Antibody Fv variants against a Limosilactobacillus heavy metal-binding domain-containing protein

A phenylalanine projects from a beta strand of the target, a heavy metal-binding domain-containing protein from Limosilactobacillus, and meets loops from both chains of the antibody Fv described here. Around it lie other hydrophobic side chains, several threonines and a scattering of charges. The structures and binding effects below may be plausible, but all are computed and none is measured.

Target sequence: MEAVDEITLTTTEKIPENDYRIIGLVFGTATGEEKASAHEQAIKVLRDKAKRVGADVVVAMRFESTSSIVTAYGTAVKIVK

Starting Fv: VH: QVQLQESGPGLVKPSETLSLTCTVSGFSVSKYMQHWVRQAPGKGLEWLGVILNKELTYYNTPFTSRLTISVDTSKNQFSLKLSSVTAADTAVYYCARERAQAFDHWGQGTLVTVSS VL: EIVLTQSPDFQSVTPKEKVTITCRASQSVGINLHWYQQKPDQSPKLLIKHISSLESGIPSRFSGSGSGTDFTLTINSLEAEDAATYYCQQSDDLPFTFGQGTKLEIK

Here is the predicted structure of the unmutated complex.
Amino acid sequence: MEAVDEITLTTTEKIPENDYRIIGLVFGTATGEEKASAHEQAIKVLRDKAKRVGADVVVAMRFESTSSIVTAYGTAVKIVK
Amino acid sequence: QVQLQESGPGLVKPSETLSLTCTVSGFSVSKYMQHWVRQAPGKGLEWLGVILNKELTYYNTPFTSRLTISVDTSKNQFSLKLSSVTAADTAVYYCARERAQAFDHWGQGTLVTVSS
Amino acid sequence: EIVLTQSPDFQSVTPKEKVTITCRASQSVGINLHWYQQKPDQSPKLLIKHISSLESGIPSRFSGSGSGTDFTLTINSLEAEDAATYYCQQSDDLPFTFGQGTKLEIK
């Protein structure tokens, strides 16, 4: 299965063999009602945000969670050719 | 106990650089995102920028050419430099910790006056 | 940039009355809307996070509600110590922005 238009997420700050231009910090937030699914939903929201700002990749992606909230965040970037 | 405290000169001459340090205790600056917010006398709150780590900072658009935020993890501090200041930069400057996208702890604020 | 507009700008109120303050966002901010209280000569204090979650140590007379673009802070029985300026803030997208503030005074 191929996820067309899915934004690549990485926890590292560099993309192999590419330079990039920083677009901005993006967030994906979900409620913690469903344990593992809240992380998946936060990632889905993060990708949607990154797509809307025209990003190719989200670098330095991390999670932060409380008992009720999961936030995925990272730096939306555009690959420079 | 979580605490943030701003320090630096309270008076800065026009065209010079405003420089402040936020000293943090009760948590590591590397664990949370750190922000600067200011408030001109009698005015509302204005977000200036955020630092995630030594290499990742984000600034509010009007400040991108004048603002530098930095972090020193060994001292548990982060700092603000605003160059080419004018009277419009007179404000109380706050450092703040973000947790789960809200500012749960603020420093007491420090007034910086830009005056000839 | 997401603009937050509060209403009213100013309200003079009698103790024990119910107070409502509204915040309208220029676009949806999801659940990333927070409320702060600022008393004269003090730093802001987080009251409510994520629309309706009361911060630890905040009296239960404070509550928050709303969704998407329209949000409300409610003080159910105003006390004299609640005289302050109240700000909404969004953290859904950078730059983070605040409402212009609502100042409450005691009659």

Binder residues are marked HC for the heavy chain or LC for the light chain, and unmarked residues belong to the target. Numbering runs sequentially along each chain and follows no antibody scheme.

In the starting model, HC Gln101, LC Leu94 and LC Phe96 gather around that phenylalanine, Phe27. CDR-H2 lies over Gly24, Leu25 and Thr75, CDR-L1 meets Thr29, and CDR-L3 reaches Lys49 on a helix. Each mutant is built from and compared with the current lead, initially this Fv.

In our computational screen, HC Asn53 to Lys is predicted to leave binding about the same. This CDR-H2 asparagine hydrogen-bonds to Glu13 in a target loop. Lysine lies against Glu13 and forms a salt bridge with it, but also brings its positive charge near Arg62. Attraction and repulsion may roughly cancel, and the mutation is not kept.

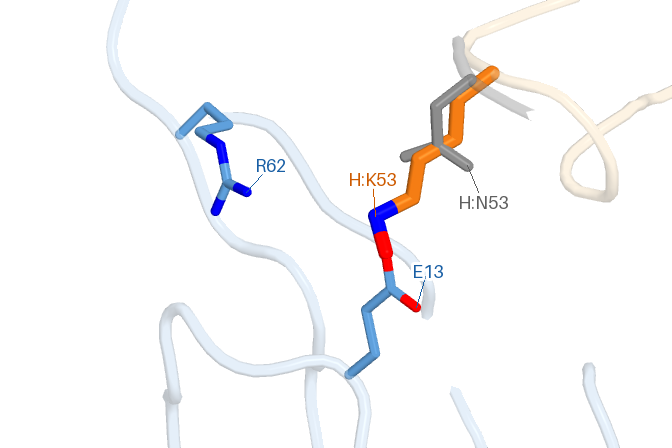
HC Asn53 to Lys, with the old side chain in gray, the new one in orange and target Glu13 and Arg62 in blue. These views use one predicted model apiece and draw its polar contacts as dashes; the text follows the consensus of the predictions, so the two can differ.

HC Tyr58 to Phe with LC Ser91 to Asp: a worse binder, by prediction. The CDR-H2 tyrosine covers Gly24, Leu25 and Thr75 and hydrogen-bonds to Thr75, while the CDR-L3 serine only grazes Phe27. The mutant cannot be placed reliably on the target, so its contacts are unknown. Either the missing hydroxyl on the ring or a new charge beside Phe27 could be responsible. Neither mutation is kept.

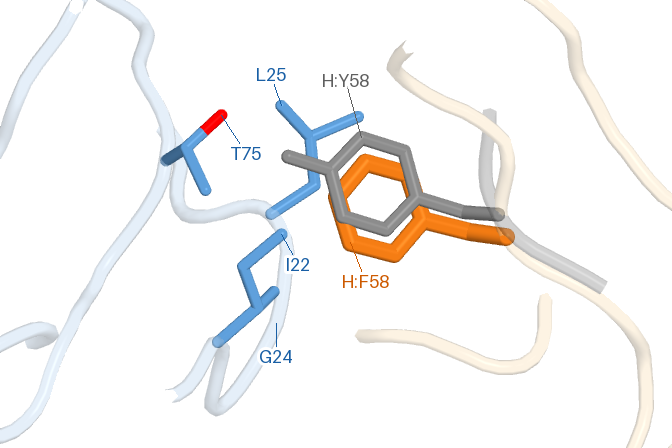
HC Tyr58 to Phe beside target Ile22, Gly24, Leu25 and Thr75.

When LC Asp92 to Gly is applied, binding is expected to weaken sharply. This CDR-L3 aspartate holds Lys49 through a salt bridge and a backbone hydrogen bond. No dependable model of the mutant complex emerges, but glycine removes the charge and may also loosen the loop. The aspartate stays.

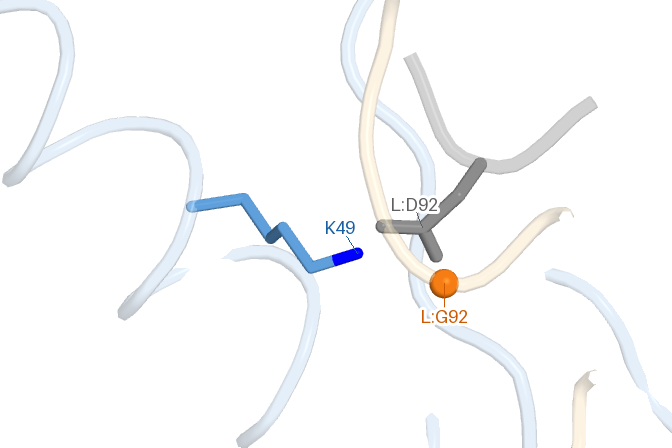
LC Asp92 to Gly beside target Lys49.

Versus the current lead, HC Met33 to Leu is predicted to bind better. Methionine at this CDR-H1 position rests against Tyr73, whereas leucine touches both Tyr73 and Phe27. Nearby, HC Ser30 gains a backbone hydrogen bond to Arg62. The branched side chain plausibly fits the aromatic surface more snugly, and this mutant becomes the current lead.

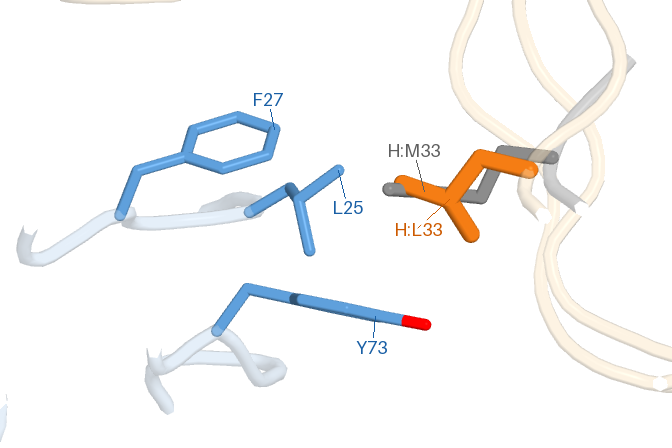
HC Met33 to Leu with target Leu25, Phe27 and Tyr73.

The short version for LC Asp92 to Asn: much worse predicted binding. Asparagine keeps roughly the size of aspartate and can still form hydrogen bonds, but cannot make the salt bridge to Lys49. The mutant's position on the target is uncertain, though so conservative a swap suggests that the charge itself matters. The mutation is dropped.

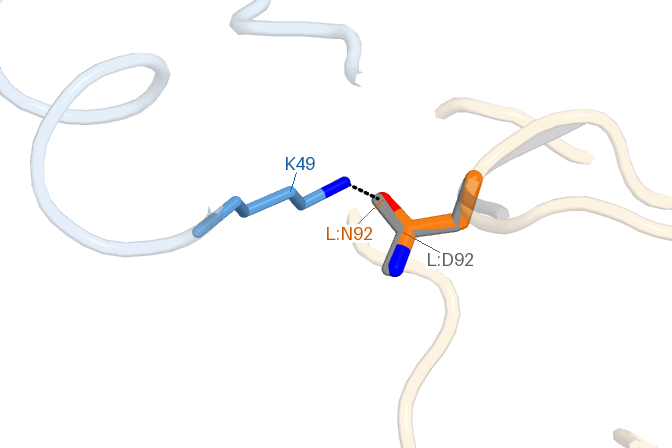
LC Asp92 to Asn beside target Lys49.

Carrying LC Ser91 to Leu, the binder is predicted to be greatly impaired relative to the current lead. Leucine presses against Phe27, which serine only brushes, but LC Leu94 loses its own contact with that ring and HC Ser30 loses its bond to Arg62. The extra bulk seems to displace its neighbors, so a new hydrophobic contact need not be a net gain. Serine is retained.

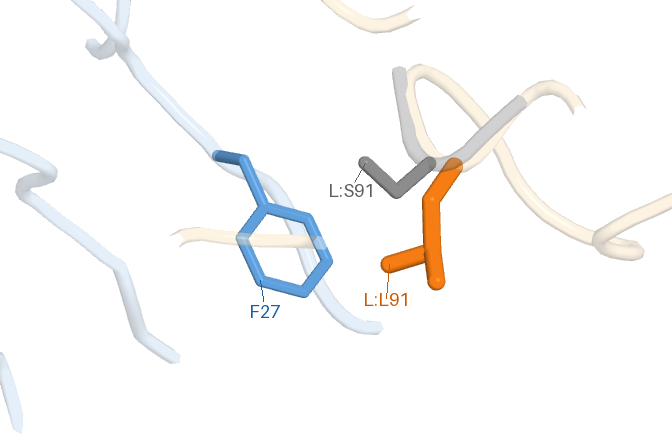
LC Ser91 to Leu beside target Phe27.

In our screen, HC Tyr32 to Gln with LC His50 to Tyr is predicted to weaken binding severely. In the current lead, the CDR-H1 tyrosine lies against Glu64 and the CDR-L2 histidine against Ile69. The mutant yields no trustworthy complex. Losing one ring or enlarging the other could spoil the fit, and the effects cannot be separated. Both mutations are set aside.

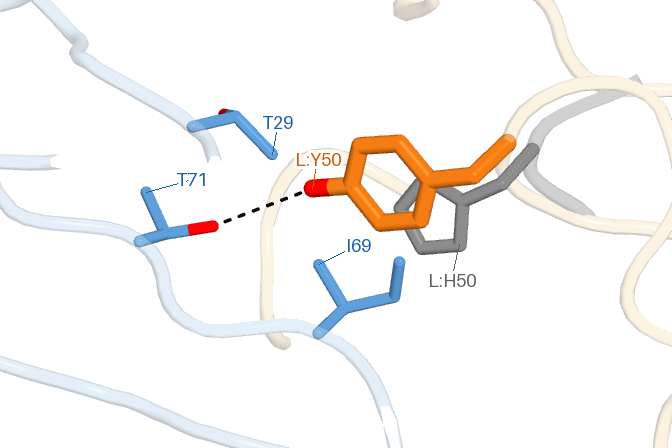
LC His50 to Tyr with target Thr29, Ile69 and Thr71.

HC Leu52 to Val with LC Phe96 to Thr: a far worse binder, as computed. The CDR-H2 leucine contacts Leu25, and the CDR-L3 phenylalanine contacts Phe27. Both replacements are smaller and may leave this hydrophobic strand poorly covered, although the mutant's arrangement is unresolved and neither mutation can be blamed alone. The current lead stands.

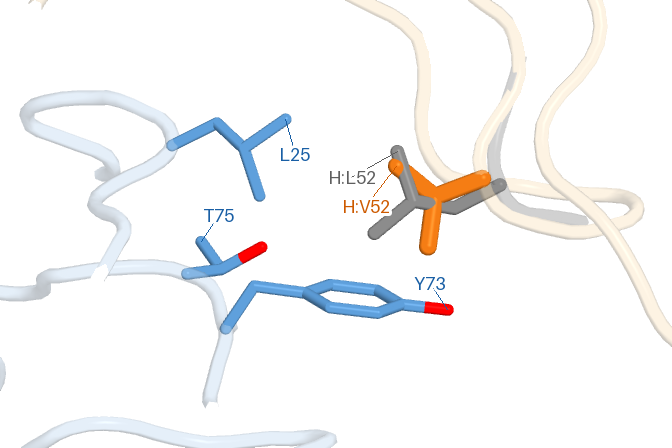
HC Leu52 to Val, overlaid on the earlier design's pose, with target Leu25, Tyr73 and Thr75.

When HC Leu52 to Asn is applied, the hold on the target is expected to weaken greatly. Asparagine is close to leucine in size but would offer Leu25 a polar amide in place of hydrocarbon. A preference for a nonpolar side chain is the likely reason, though there is no reliable structure to confirm it. Leucine stays.

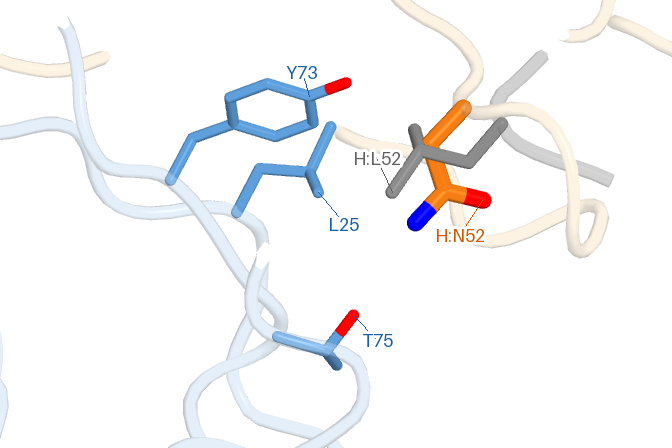
HC Leu52 to Asn with target Leu25, Tyr73 and Thr75.

Versus the current lead, LC Asp92 to Gly, now in the HC Leu33 background, is predicted to bind far worse. Again the carboxylate that pairs with Lys49 is gone, and again the Fv finds no convincing placement. The heavy-chain improvement apparently cannot offset this loss, and the mutation is not kept.

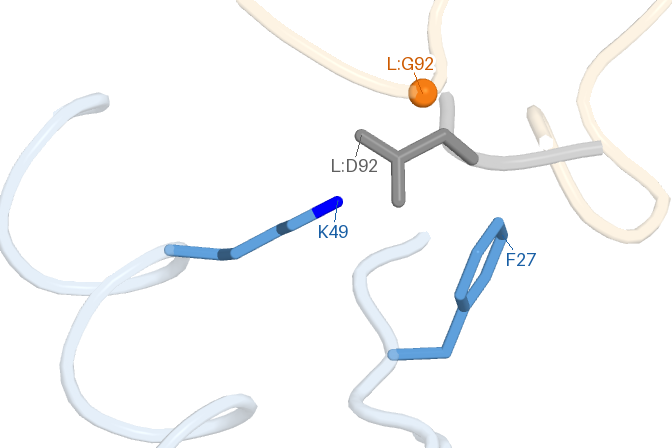
LC Asp92 to Gly with target Phe27 and Lys49.

The short version for HC Tyr58 to Asp: little or no predicted change in binding. Aspartate still touches Gly24 and Leu25, but hydrogen-bonds to the Leu25 backbone instead of Thr75. Around it, HC Leu52 moves from Leu25 to Arg62, and HC Glu55 gains contact with Glu13 and a backbone hydrogen bond to Thr75. The bonds from HC Asn53 to Glu13 and HC Ser30 to Arg62 disappear. Gains and losses appear to balance, and the current lead is unchanged.

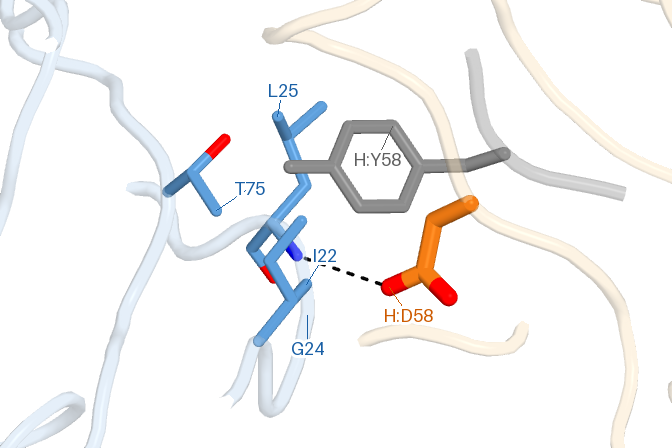
HC Tyr58 to Asp beside target Ile22, Gly24, Leu25 and Thr75.

Carrying HC Leu52 to Asp and LC Asp93 to Gln, the binder is impaired in modelled binding relative to the current lead. HC Asp52 exchanges the Leu25 contact for a salt bridge with Arg62. HC Asn53 switches its hydrogen bond from Glu13 to Arg62, and HC Ser30 lets go of that arginine. Neither side chain at LC position 93 steadily touches the target here, which hints that the cost lies in the lost hydrophobic contact. Neither mutation is adopted.

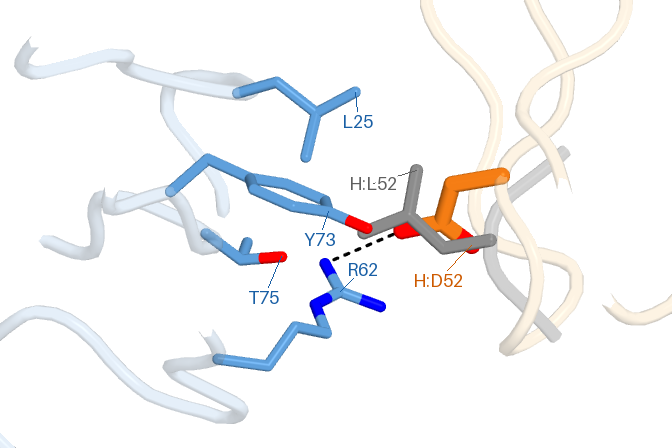
HC Leu52 to Asp with target Leu25, Arg62, Tyr73 and Thr75.

In our computational screen, LC Asn32 to Arg is predicted to weaken binding drastically. This CDR-L1 asparagine hydrogen-bonds to Thr29. Arginine may be too long for the space, or may bring positive charge too near Lys49, but the modelled complex is too uncertain to tell. The mutation is discarded.

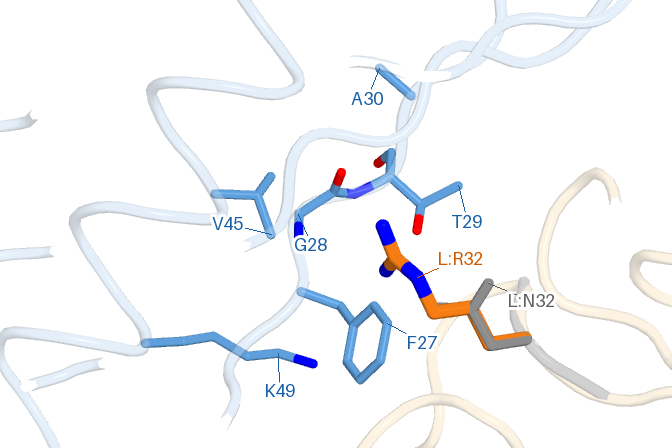
LC Asn32 to Arg, overlaid on the earlier design's pose, with target residues including Phe27, Thr29, Val45 and Lys49.

HC Tyr58 to Ser: a better binder, by prediction. Serine gives up the ring's contacts and hydrogen-bonds to the Leu25 backbone. HC Leu56 takes over from HC Leu52 against Leu25, and HC Glu55 gains contact with Glu13 and a backbone hydrogen bond to Thr75. The HC Ser30 and HC Asn53 bonds are lost. Aspartate causes much the same rearrangement without a benefit, so serine's advantage may lie in reaching the strand with a small, uncharged group. This mutant becomes the current lead.

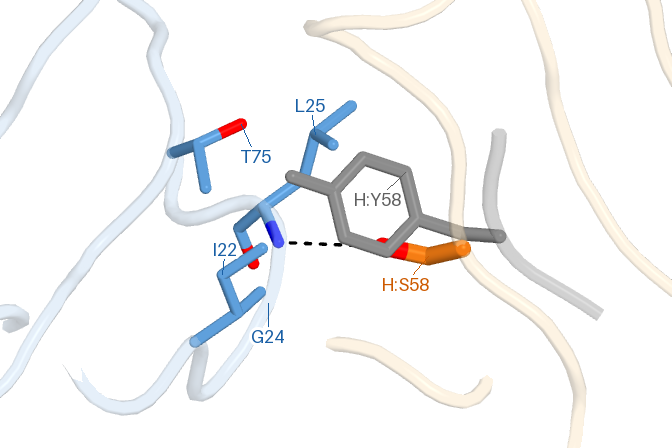
HC Tyr58 to Ser beside target Ile22, Gly24, Leu25 and Thr75.

When HC Glu55 to Lys and LC Asp93 to Phe are applied together, binding is expected to strengthen. In the current lead, HC Glu55 sits near the like-charged Glu13, and LC Asp93 now forms a salt bridge with Lys49. Lysine removes that repulsion, gives up the Thr75 bond and only skims Ile22. Phenylalanine trades the salt bridge for broader contact along the helix, at Lys49, Arg52 and Val53.

Elsewhere, HC Leu52 gains Ala60 and Gly74, HC Asn53 regains its bond to Glu13, HC Leu33 leaves Phe27, and HC Leu56 leaves Leu25 and Ala60. Charge relief, added nonpolar contact or both could explain the result. Both mutations pass into the current lead.

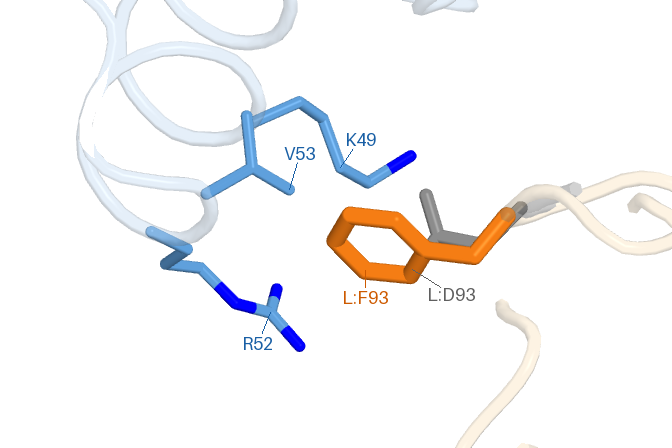
LC Asp93 to Phe with target Lys49, Arg52 and Val53.

Versus the current lead, LC Asn32 to Gly is predicted to bind worse. The hydrogen bond to Thr29 disappears, and glycine makes no lasting contact in its place. Together with the arginine mutant, this suggests that the position needs a polar side chain of modest length. Asparagine stays.

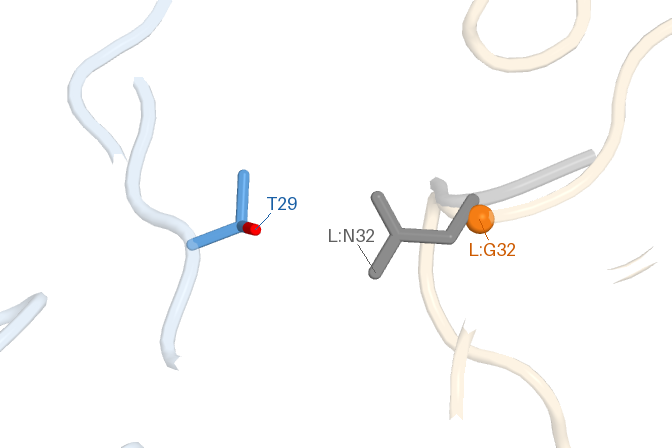
LC Asn32 to Gly beside target Thr29.

The short version for HC Leu56 to Gly with HC Ser58 to Arg: much worse predicted binding. In the current lead, this CDR-H2 leucine nestles among Glu13, Tyr20, Ile22, Val59 and Thr75, while the serine bonds to the Leu25 backbone. Glycine would vacate that patch and arginine could crowd the strand, but the mutant has no well-defined bound position and either mutation could be the cause. Neither is kept.

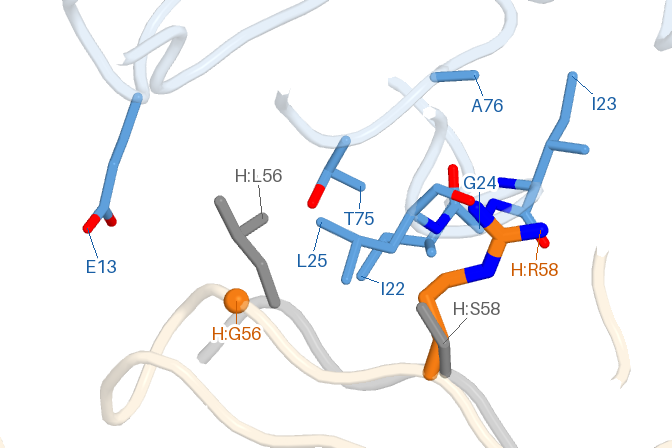
HC Leu56 to Gly and HC Ser58 to Arg, overlaid on the earlier design's pose, with target residues including Glu13, Ile22, Leu25 and Thr75.

The best design of the series carries HC Met33 to Leu, HC Glu55 to Lys, HC Tyr58 to Ser and LC Asp93 to Phe. It is predicted to bind far better than the starting Fv, and its interface is modelled with confidence.

Final Fv: VH: QVQLQESGPGLVKPSETLSLTCTVSGFSVSKYLQHWVRQAPGKGLEWLGVILNKKLTSYNTPFTSRLTISVDTSKNQFSLKLSSVTAADTAVYYCARERAQAFDHWGQGTLVTVSS VL: EIVLTQSPDFQSVTPKEKVTITCRASQSVGINLHWYQQKPDQSPKLLIKHISSLESGIPSRFSGSGSGTDFTLTINSLEAEDAATYYCQQSDFLPFTFGQGTKLEIK

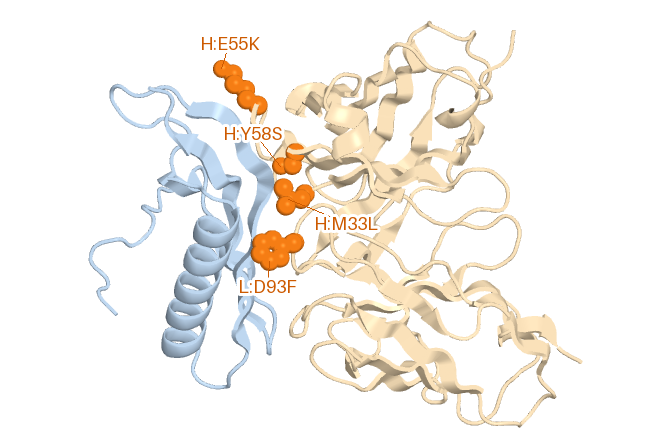
The final complex, with the target in pale blue, the binder in pale orange and the side chains that differ from the start as orange spheres.

Against this target, the predictions favor nonpolar cover for the strands. LC Phe96 meets Phe27, LC Leu94 meets Leu25, and HC Leu33 meets Tyr73. HC Leu52 lies against Ala60, Arg62 and Gly74, and HC Leu56 occupies the patch around Tyr20, Ile22 and Val59. Among these, compact neutral hydrogen-bonding groups are favored, with LC Asn32 at Thr29 and HC Ser58 at the Leu25 backbone. In CDR-H3, HC Gln101 bonds to Thr29 and Thr71 and the HC Ala100 backbone to Glu64, though no mutant tests them.

At the helix, the clearest predicted preference is a negative charge at LC position 92, facing Lys49. An aromatic residue at LC position 93 and lysine in place of glutamate at HC position 55 are favored as a pair, with their separate shares unknown. The predictions argue against neutralizing LC Asp92, adding bulk at LC Ser91, making HC Leu52 polar, or replacing LC Asn32 with either a long charged side chain or none at all.